# Substitutions in a nanobody modelled against an NmrA family regulator

Target, an NmrA family transcriptional regulator from Pseudomonadota (possibly a single domain): MLEAMGFGATILRPTYFIDNEAMVKDVVLEHGVYPMPIGSKGVAMVSTRDIAEVAAIQLIRRDTAPTKLPIETINVIGPDTLTGDSAAAIWADVLDRPVVYGGGDPAGFEQNMATFLPRWTAYEMRLMAERYVSDGMIPETGDIERLTAMLGRPLHSYREFVAELVSN

Starting binder, a 120-residue nanobody (VHH): DVQLVESGGGLVQPGGSLRLSCAASGDISSFYIMGWYRQAPGKQRELVATIVNDGNKNYADSVKGRFTISRDNAKNTVYLQMNSLRPEDTAVYYCNAYQYVGLFRSRNYWGQGTLVTVSS

Here is the predicted structure of the unmutated complex.
């Protein structure tokens, strides 16, 4: 939608939103299990706050440019390349309690989602989870440096998100 | 509404075995995570084992290698095979089931518990 505002074409390619991780809070607190089927290859989860700031920067840059800027693509990723095990470890450290990775298969995740979502939506979520398990979602060389230079600050971390979430 | 009913508890000597069963009134394939917890007198409830609906299993360190969790979707039942039992395994064992009922909403079901006593 930002590109449709008529100021040129900056294509933002975000990864898994850290903010989706709010859905695991109750499972972690009650069961000591991190349930998201993200596998062991690594997912560079990104804060929606960082996505929003990058979007704003790009809108202003293109609005104020003296000439039309070329079409650009920016990968908007986060600073942590998280596995199920490393995400569980961050929860365990923040809570000072044991937390283990559930290790679930994307098909099992789809089955649960299908009980309250349209089946095609649950299927699409399964496909995304399968991508994380098989390939990961790892930063390309230079992605983090480009984003931190653009923002003028570090990216928001998974640990920061978890700490904020458990403090309400 | 889902009901979970544990069975199979009892008195057993150290080194013995028991098999706990948790029968569900609904289709267990709809639960994302099921598990066994235990509570000894005067202690907090603790995790024993979990099983995800794809069959992946996790165990507390204190039971690893001695206990096995399994599920049979056709029978809507989750099992805990407990081998090499020790007096410190004495507790009320609870079955639990967890499911998402919305992207940010969940339901958590508990059984009433079954007592396991390990003593000479």
């Amino acid at each position: 939608m930002l590109e449709a505002m008529g100021f040129g074409a900056t294509i933002l390619r975000p990864t898994y939103f850290i903010d989706n991780e709010a859905m695991v809070k109750d499972v972690v607190l009650e069961h000591g299990v991190y349930p998201m089927p993200i596998g062991s290859k690594g997912v560079a989860m990104v804060s929606t706050r960082d996505i929003a700031e990058v979007a704003a920067i790009q809108l202003i840059r293109r609005d104020t440019a003296p000439t039309k800027l070329p079409i650009e693509t920016i990968n908007v990723i986060g600073p942590d390349t998280l596995t199920g095990d490393s995400a569980a470890a961050i929860w365990a450290d923040v809570l000072d309690r044991p937390v283990v990775y559930g290790g679930g298969d994307p098909a099992g995740f789809e089955q649960n989602m299908a009980t309250f979502l349209p089946r095609w939506t649950a299927y699409e979520m399964r496909l995304m989870a399968e991508r994380y398990v098989s390939d990961g979602m790892i930063p390309e060389t230079g992605d983090i440096e480009r984003l931190t230079a653009m923002l003028g600050r570090p990216l928001h971390s998974y640990r920061e998100f978890v700490a904020e979430l458990v403090s309400n | 509404d889902v009901q979970l009913v544990e069975s199979g508890g009892g008195l057993v000597q150290p080194g013995g075995s028991l098999r706990l069963s948790c029968a569900a009134s609904g289709d267990i394939s709809s639960f994302y995570i099921m598990g066994w917890y235990r509570q000894a007198p005067g202690k907090q409830r603790e995790l024993v084992a979990t099983i995800v609906n794809d069959g992946n299993k996790n165990y507390a360190d204190s039971v690893k290698g001695r206990f096995t969790i399994s599920r049979d979707n056709a029978k809507n039942t989750v099992y805990l095979q407990m081998n090499s039992l020790r007096p410190e395994d004495t507790a009320v064992y609870y079955c639990n089931a967890y499911q998402y009922v919305g992207l940010f909403r969940s339901r958590n079901y508990w059984g009433q518990g079954t007592l396991v006593t390990v003593s000479s």

The site spans the target's helical residues within A22–H31 and G108–F116, together with loop residues V33, P35 and parts of V100–D105. Numbering is sequential along each chain and follows no antibody scheme. Substitutions always refer to the binder, and each mutant is made from, and compared with, the running best. All structures and effects on binding are computed, and none is measured.

## N58R/V101I

Binder N58, in CDR2, hydrogen-bonds to the backbone of target Y101 and G102, while V101, in CDR3, grazes target F116. N58R/V101I is predicted to render the binder less sticky toward the target. The mutant has no reliable pose. Arginine may be too long to reproduce asparagine's backbone bonds, but either substitution could be responsible.

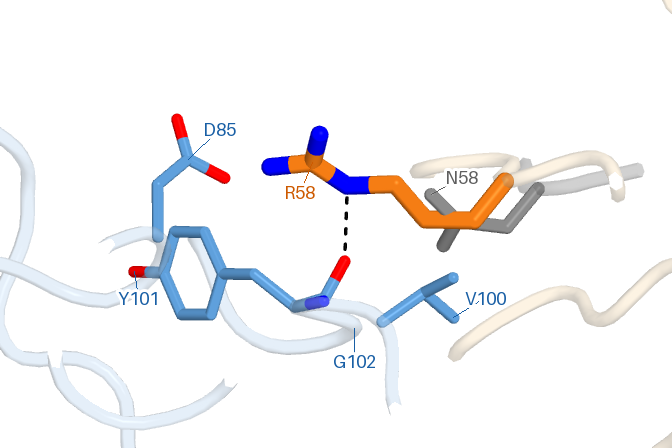
N58R near target V100, Y101 and G102, with the old side chain gray, the new one orange and target residues blue. Here and below, any dashes link polar atoms that lie close in one sampled model; some don't hold up in repeat predictions, and the text doesn't count them.

## Y100L/L103V

In CDR3, Y100 lies against target M23, N112, M113 and F116, bonding to the M23 backbone and, through its own backbone, to N112. Binder L103 also meets target F116. The Y100L/L103V variant seems, by prediction, to bind less strongly than the running best. Its placement is uncertain. Both side chains shrink and a hydroxyl disappears, plausibly leaving this hydrophobic patch underfilled.

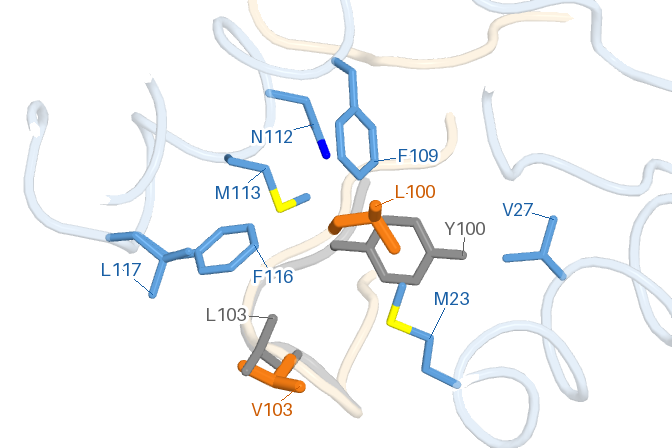
Y100L/L103V near target M23, N112, M113 and F116.

## F104M

The CDR3 residue F104 rests on target A22 and M23. F104M is likely a setback for predicted binding. No dependable pose emerges. Methionine is also hydrophobic, so the result suggests that the ring's flat, rigid shape matters against this helix.

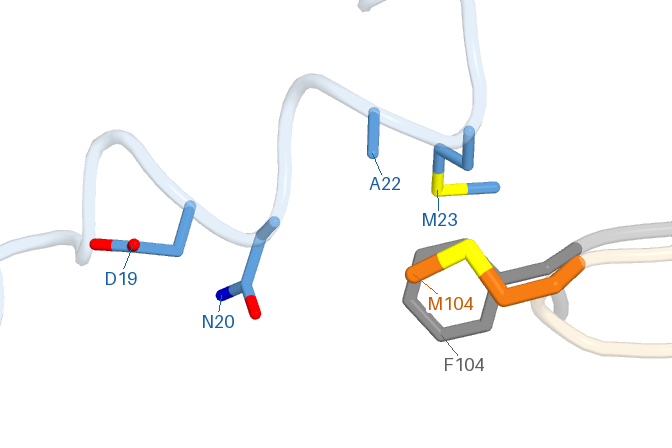
F104M beside target A22 and M23.

## Y100A/S106T

Binder Y100 bridges target M23 and the helix bearing F116, whereas S106, also in CDR3, only brushes target D26. One would expect Y100A/S106T to bind more weakly than the running best. The model cannot place it with confidence. Removing tyrosine's ring and hydroxyl is the likelier cause, although the substitutions are not separated.

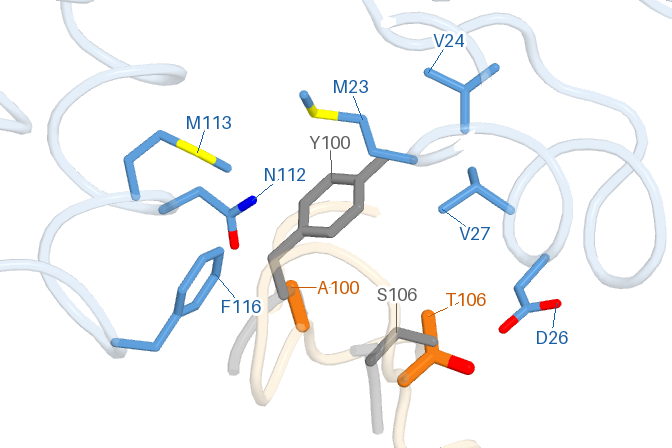
Y100A/S106T near target M23, D26, N112 and F116.

## V101L

Binder V101 has only marginal contact with target F116. If we introduce V101L, the model shows looser binding. The pose becomes unreliable, which so slight a contact does not explain. Valine's compact shape may support the CDR3 conformation, consistent with the earlier mutant carrying isoleucine here.

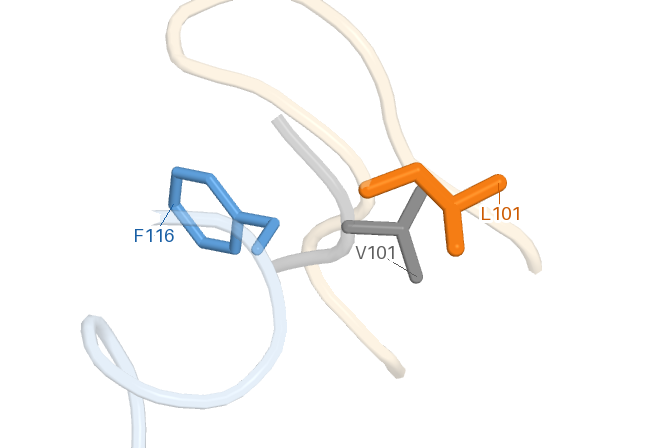
V101L near target F116.

## I33F/Y100S

In CDR1, I33 lightly touches target V27, V33 and P35. Binder Y100 fills the space between target M23 and F116. I33F/Y100S renders the modelled binder less sticky toward the target. Its contacts cannot be assigned reliably. Serine keeps a hydroxyl but lacks tyrosine's reach and hydrophobic surface, and the bulkier F33 could also contribute.

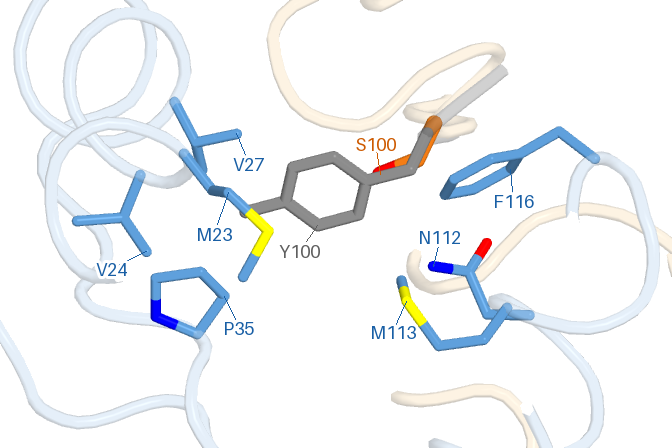
Y100S near target M23, N112, M113 and F116.

## N108R

Binder N108, late in CDR3, hydrogen-bonds to target E30 and H31. It seems from the prediction that N108R binds less strongly than the running best. No trustworthy pose results. Although arginine could in principle pair with glutamate, this position may need a short polar group that reaches both partners.

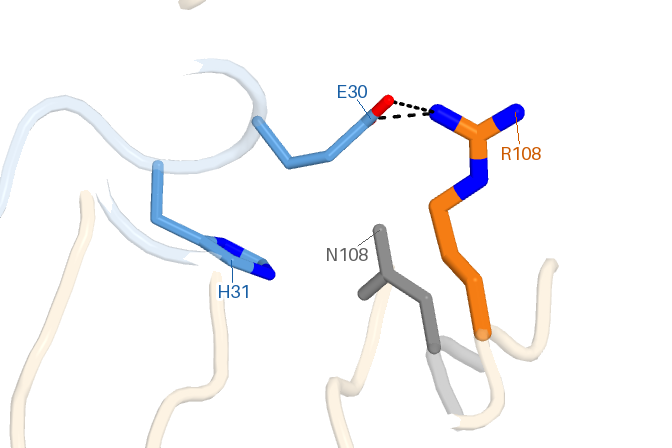
N108R beside target E30 and H31.

## N56M

In CDR2, N56 touches target G103 and hydrogen-bonds to its backbone. N56M is likely an improvement in computed binding. Methionine keeps the contact without the bond. Binder V52 gains contact with target D105, and binder D54 now bonds to D105 through its own backbone instead of to that residue's backbone. A flexible nonpolar side chain may lie well on this glycine-rich loop. N56M is carried forward.

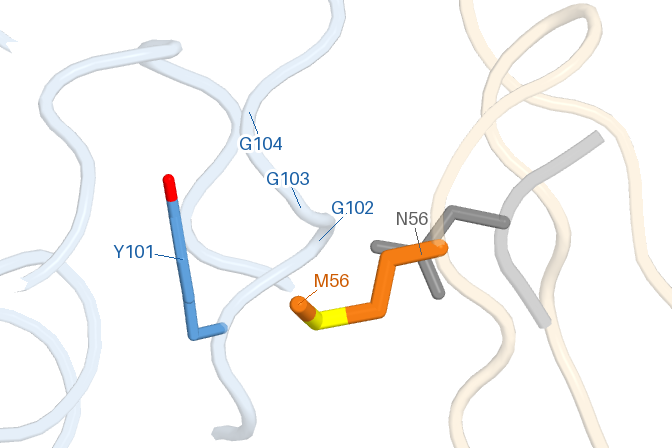
N56M beside the target's Y101–G104 loop.

## S29N/Y98F

S29, in CDR1, skims target Q111, and Y98, in CDR3, leans on target V27. One would expect S29N/Y98F to bind about as tightly as the running best. Both contacts persist, while hydrogen bonds from binder N58 to the target G102 backbone and from binder N108 to target E30 disappear. The ring alone appears sufficient against valine. Neither substitution is kept.

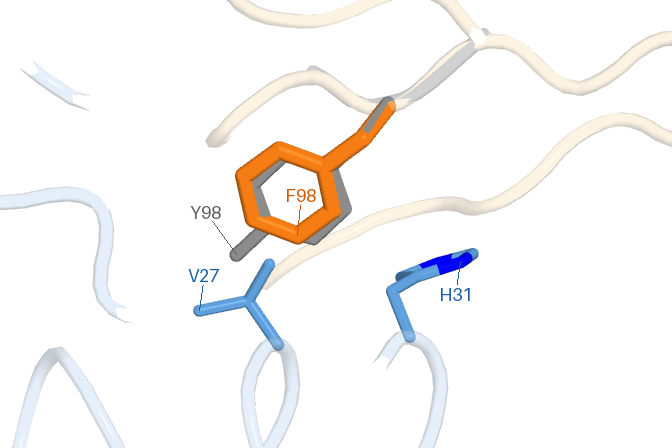
Y98F beside target V27 and H31.

## S29N

Here only binder S29, with its glancing contact to target Q111, changes. If we introduce S29N, predicted binding holds steady. Asparagine remains just as peripheral, suggesting that this position contributes little. Binder I33 and V52 lose contact with target P35 and D105, respectively, and binder N53 loses a bond to target Q111. The running best is unchanged.

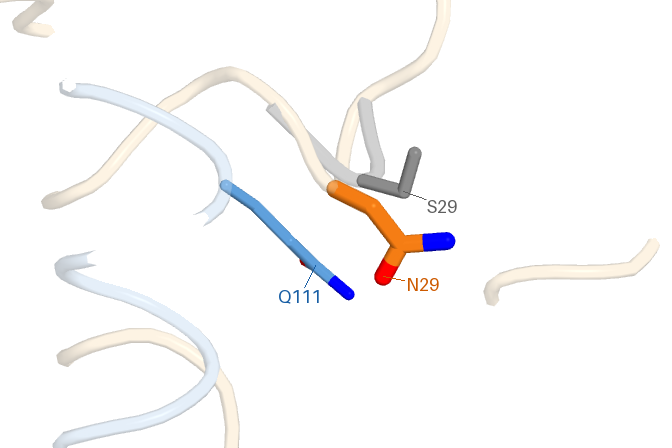
S29N near target Q111.

## Y32S/V52N

In CDR1, Y32 bonds to the backbone of target P35 and lies against P35, G108, F109 and N112. V52, in CDR2, contacts target D105. Y32S/V52N is predicted to render the binder far less sticky toward the target. The complex has no well-defined arrangement. Small polar replacements remove hydrophobic surface from both loops, a plausible cause that cannot be assigned to one position.

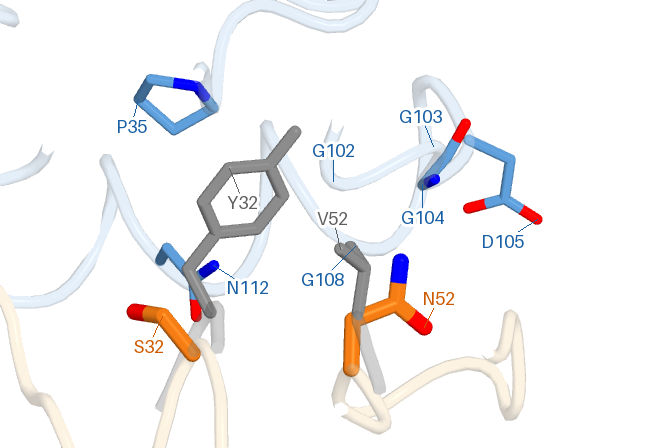
Y32S/V52N near target P35, D105, G108 and N112.

## Y32M/G55E

Binder Y32 spans target P35 and the G108–N112 helical turn, while G55, in CDR2, has no consistent target contact. It seems from the model that Y32M/G55E binds far more strongly than the running best. Both substitutions are carried forward.

Binder M32 retains target P35 and N112, without tyrosine's hydrogen bond. The backbone of binder S30 now bonds to target N112, and binder I33 shifts from target P35 to V27 and H31. Framework Y37 loses its packing against target H31 and its bond to that backbone. Methionine's flexibility may let CDR1 settle differently. Binder E55 touches target D105, a like-charge pairing that does not explain the gain, and neither substitution can be credited alone.

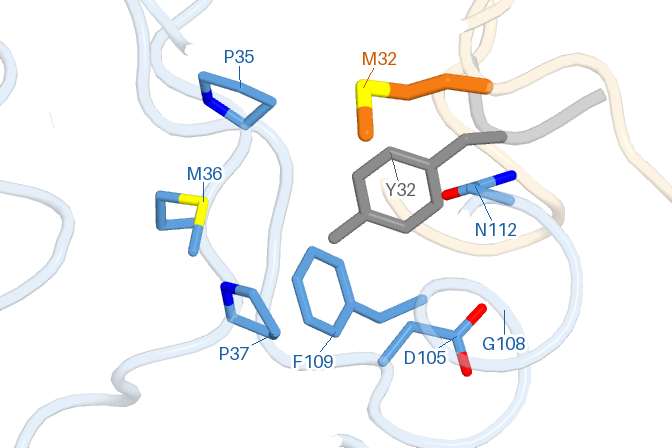
Y32M near target P35, G108, F109 and N112.

## F104V/N108M

Binder F104 covers target A22 and M23, and binder N108 bonds to target E30 and H31. F104V/N108M is likely a large setback for predicted binding. The mutant cannot be positioned confidently. Valine offers much less surface than the ring and methionine cannot reproduce the amide's bonds, so both changes may be costly.

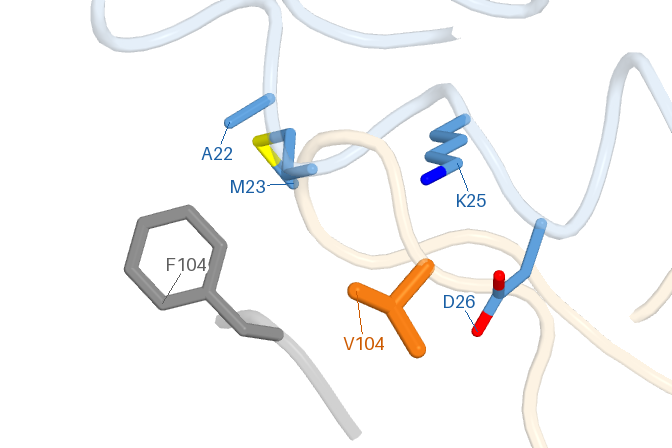
F104V near target A22 and M23, with the variant overlaid on the earlier design's pose.

## V52D

In the running best, binder V52 sits against target V33 and G102. One would expect V52D to bind far more weakly. No credible pose remains. Burying a carboxylate against valine and glycine probably costs hydration without supplying a charged partner. The earlier mutant containing V52N is consistent with a preference for nonpolar character here.

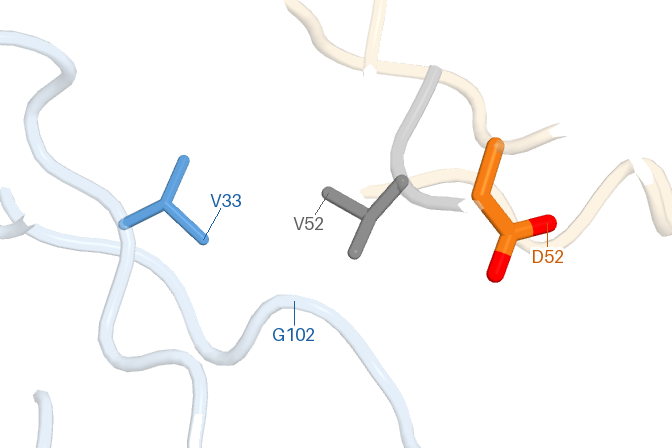
V52D beside target V33 and G102.

## D54M

The CDR2 residue D54 now makes only slight contact with target D105. If we introduce D54M, the model shows steady binding. Methionine is equally marginal, and removing a negative charge near the target's aspartate brings no evident benefit, perhaps because the position is largely exposed. D54 is retained.

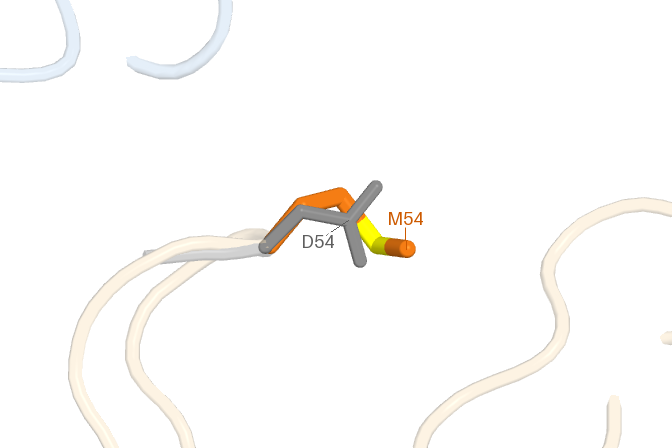
D54M, with no target residue close enough to be drawn.

## G102I/F104M

In CDR3, binder G102 grazes target F116, and F104 contacts target A22 and M23. G102I/F104M renders the modelled binder far less sticky toward the target. Its pose is unresolved. F104M was unfavorable alone in an earlier background, and replacing glycine with a branched residue may additionally strain the loop.

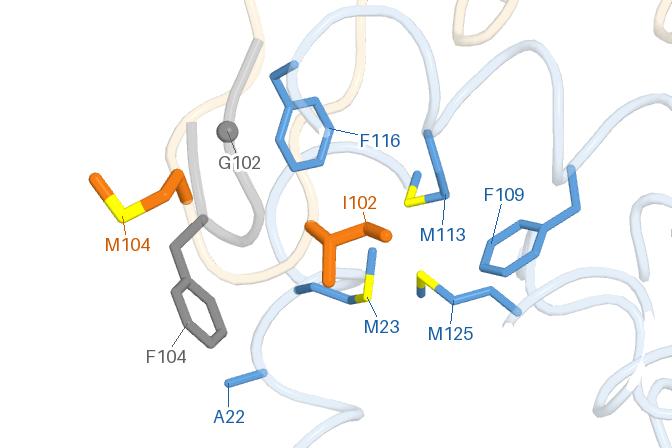
G102I/F104M near target A22, M23 and F116, with the variant overlaid on the earlier design's pose.

## Y98F/S106T

Binder Y98 lies against target V27 and H31, and binder S106 sits at the fringe of target D26. The Y98F/S106T variant seems, by prediction, to bind more strongly than the running best, and both substitutions are kept.

F98 preserves the ring contacts, while T106 lightly touches target D26 and E30. Binder M32 gains target F109, and binder Y100 gains target V27 as binder I33 loses it. Subtle repacking may account for the gain. Neither substitution is isolated, and Y98F made little difference alongside S29N in an earlier background.

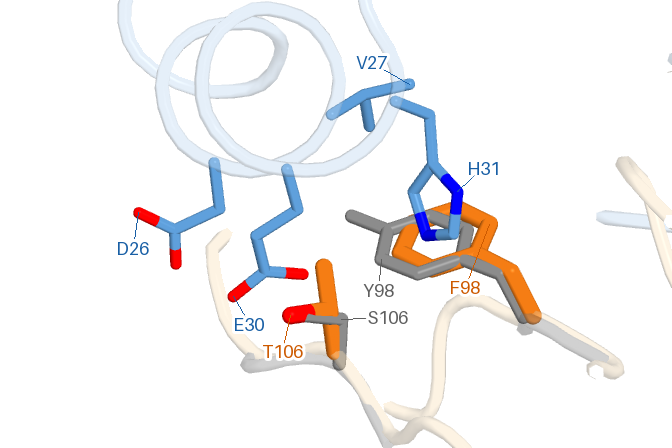
Y98F/S106T beside target D26, V27, E30 and H31.

## F98T/F104V

The rings of binder F98 and F104 cover target V27/H31 and A22/M23, respectively. F98T/F104V is likely a major setback for computed binding. The model finds no convincing pose. Short, branched side chains probably cannot cover this helix as the rings do, though their separate effects are unknown.

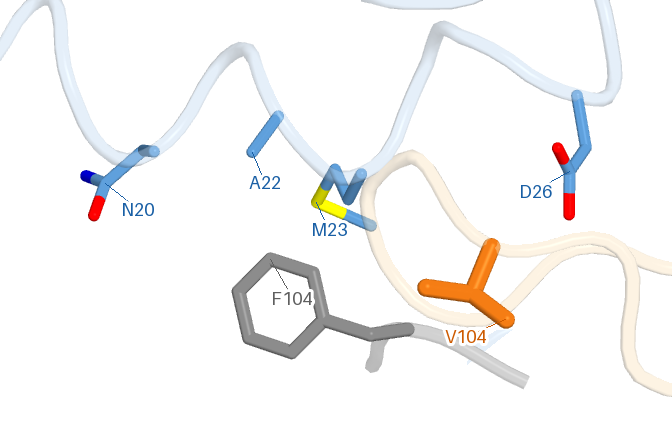
F104V near target A22 and M23, with the variant overlaid on the earlier design's pose.

## Final design and the target's preferences

The best design carries Y32M/G55E/N56M/Y98F/S106T. It is predicted to bind far better than the starting nanobody, through a confidently modelled interface.

Final sequence: DVQLVESGGGLVQPGGSLRLSCAASGDISSFMIMGWYRQAPGKQRELVATIVNDEMKNYADSVKGRFTISRDNAKNTVYLQMNSLRPEDTAVYYCNAFQYVGLFRTRNYWGQGTLVTVSS

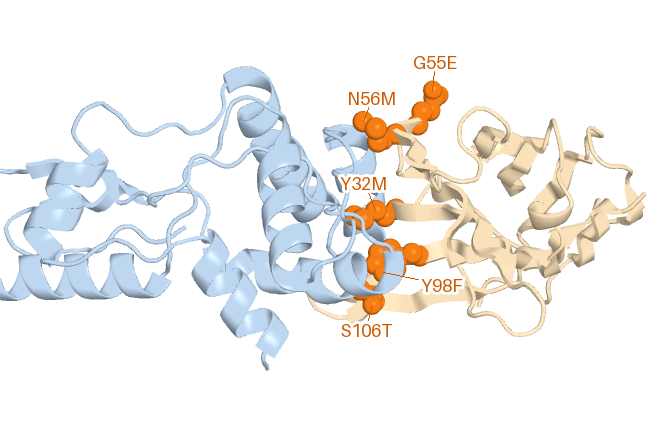
The final complex, with the target pale blue, the binder pale orange and side chains differing from the start as orange spheres.

The predictions favor an aromatic and hydrophobic CDR3 against the target's helices. Binder Y100 lies among target M23, V27, M113 and F116, with its hydroxyl suited to bonding the M23 backbone. Binder F104 covers target A22 and M23, L103 meets target M23 and F116, and a ring at binder position 98 covers target V27 and H31 without needing a hydroxyl. Hydrogen bonds complete this face, from binder N108 to target E30 and H31 and from framework Y37 to target H31.

In the other loops, the predictions favor nonpolar side chains at several positions: binder M32 against target P35, F109 and N112, V52 against target V33 and G102, and M56 on the glycine-rich loop. Binder positions 29 and 54 tolerate the replacements tried.

The changes to avoid, on these predictions, are removing the ring at binder position 104, placing aspartate at 52, enlarging V101 and replacing N108 with a long side chain. Shrinking binder residue 98 or 100, placing serine at 32 and placing arginine at 58 also look unfavorable, although that evidence comes only from paired substitutions.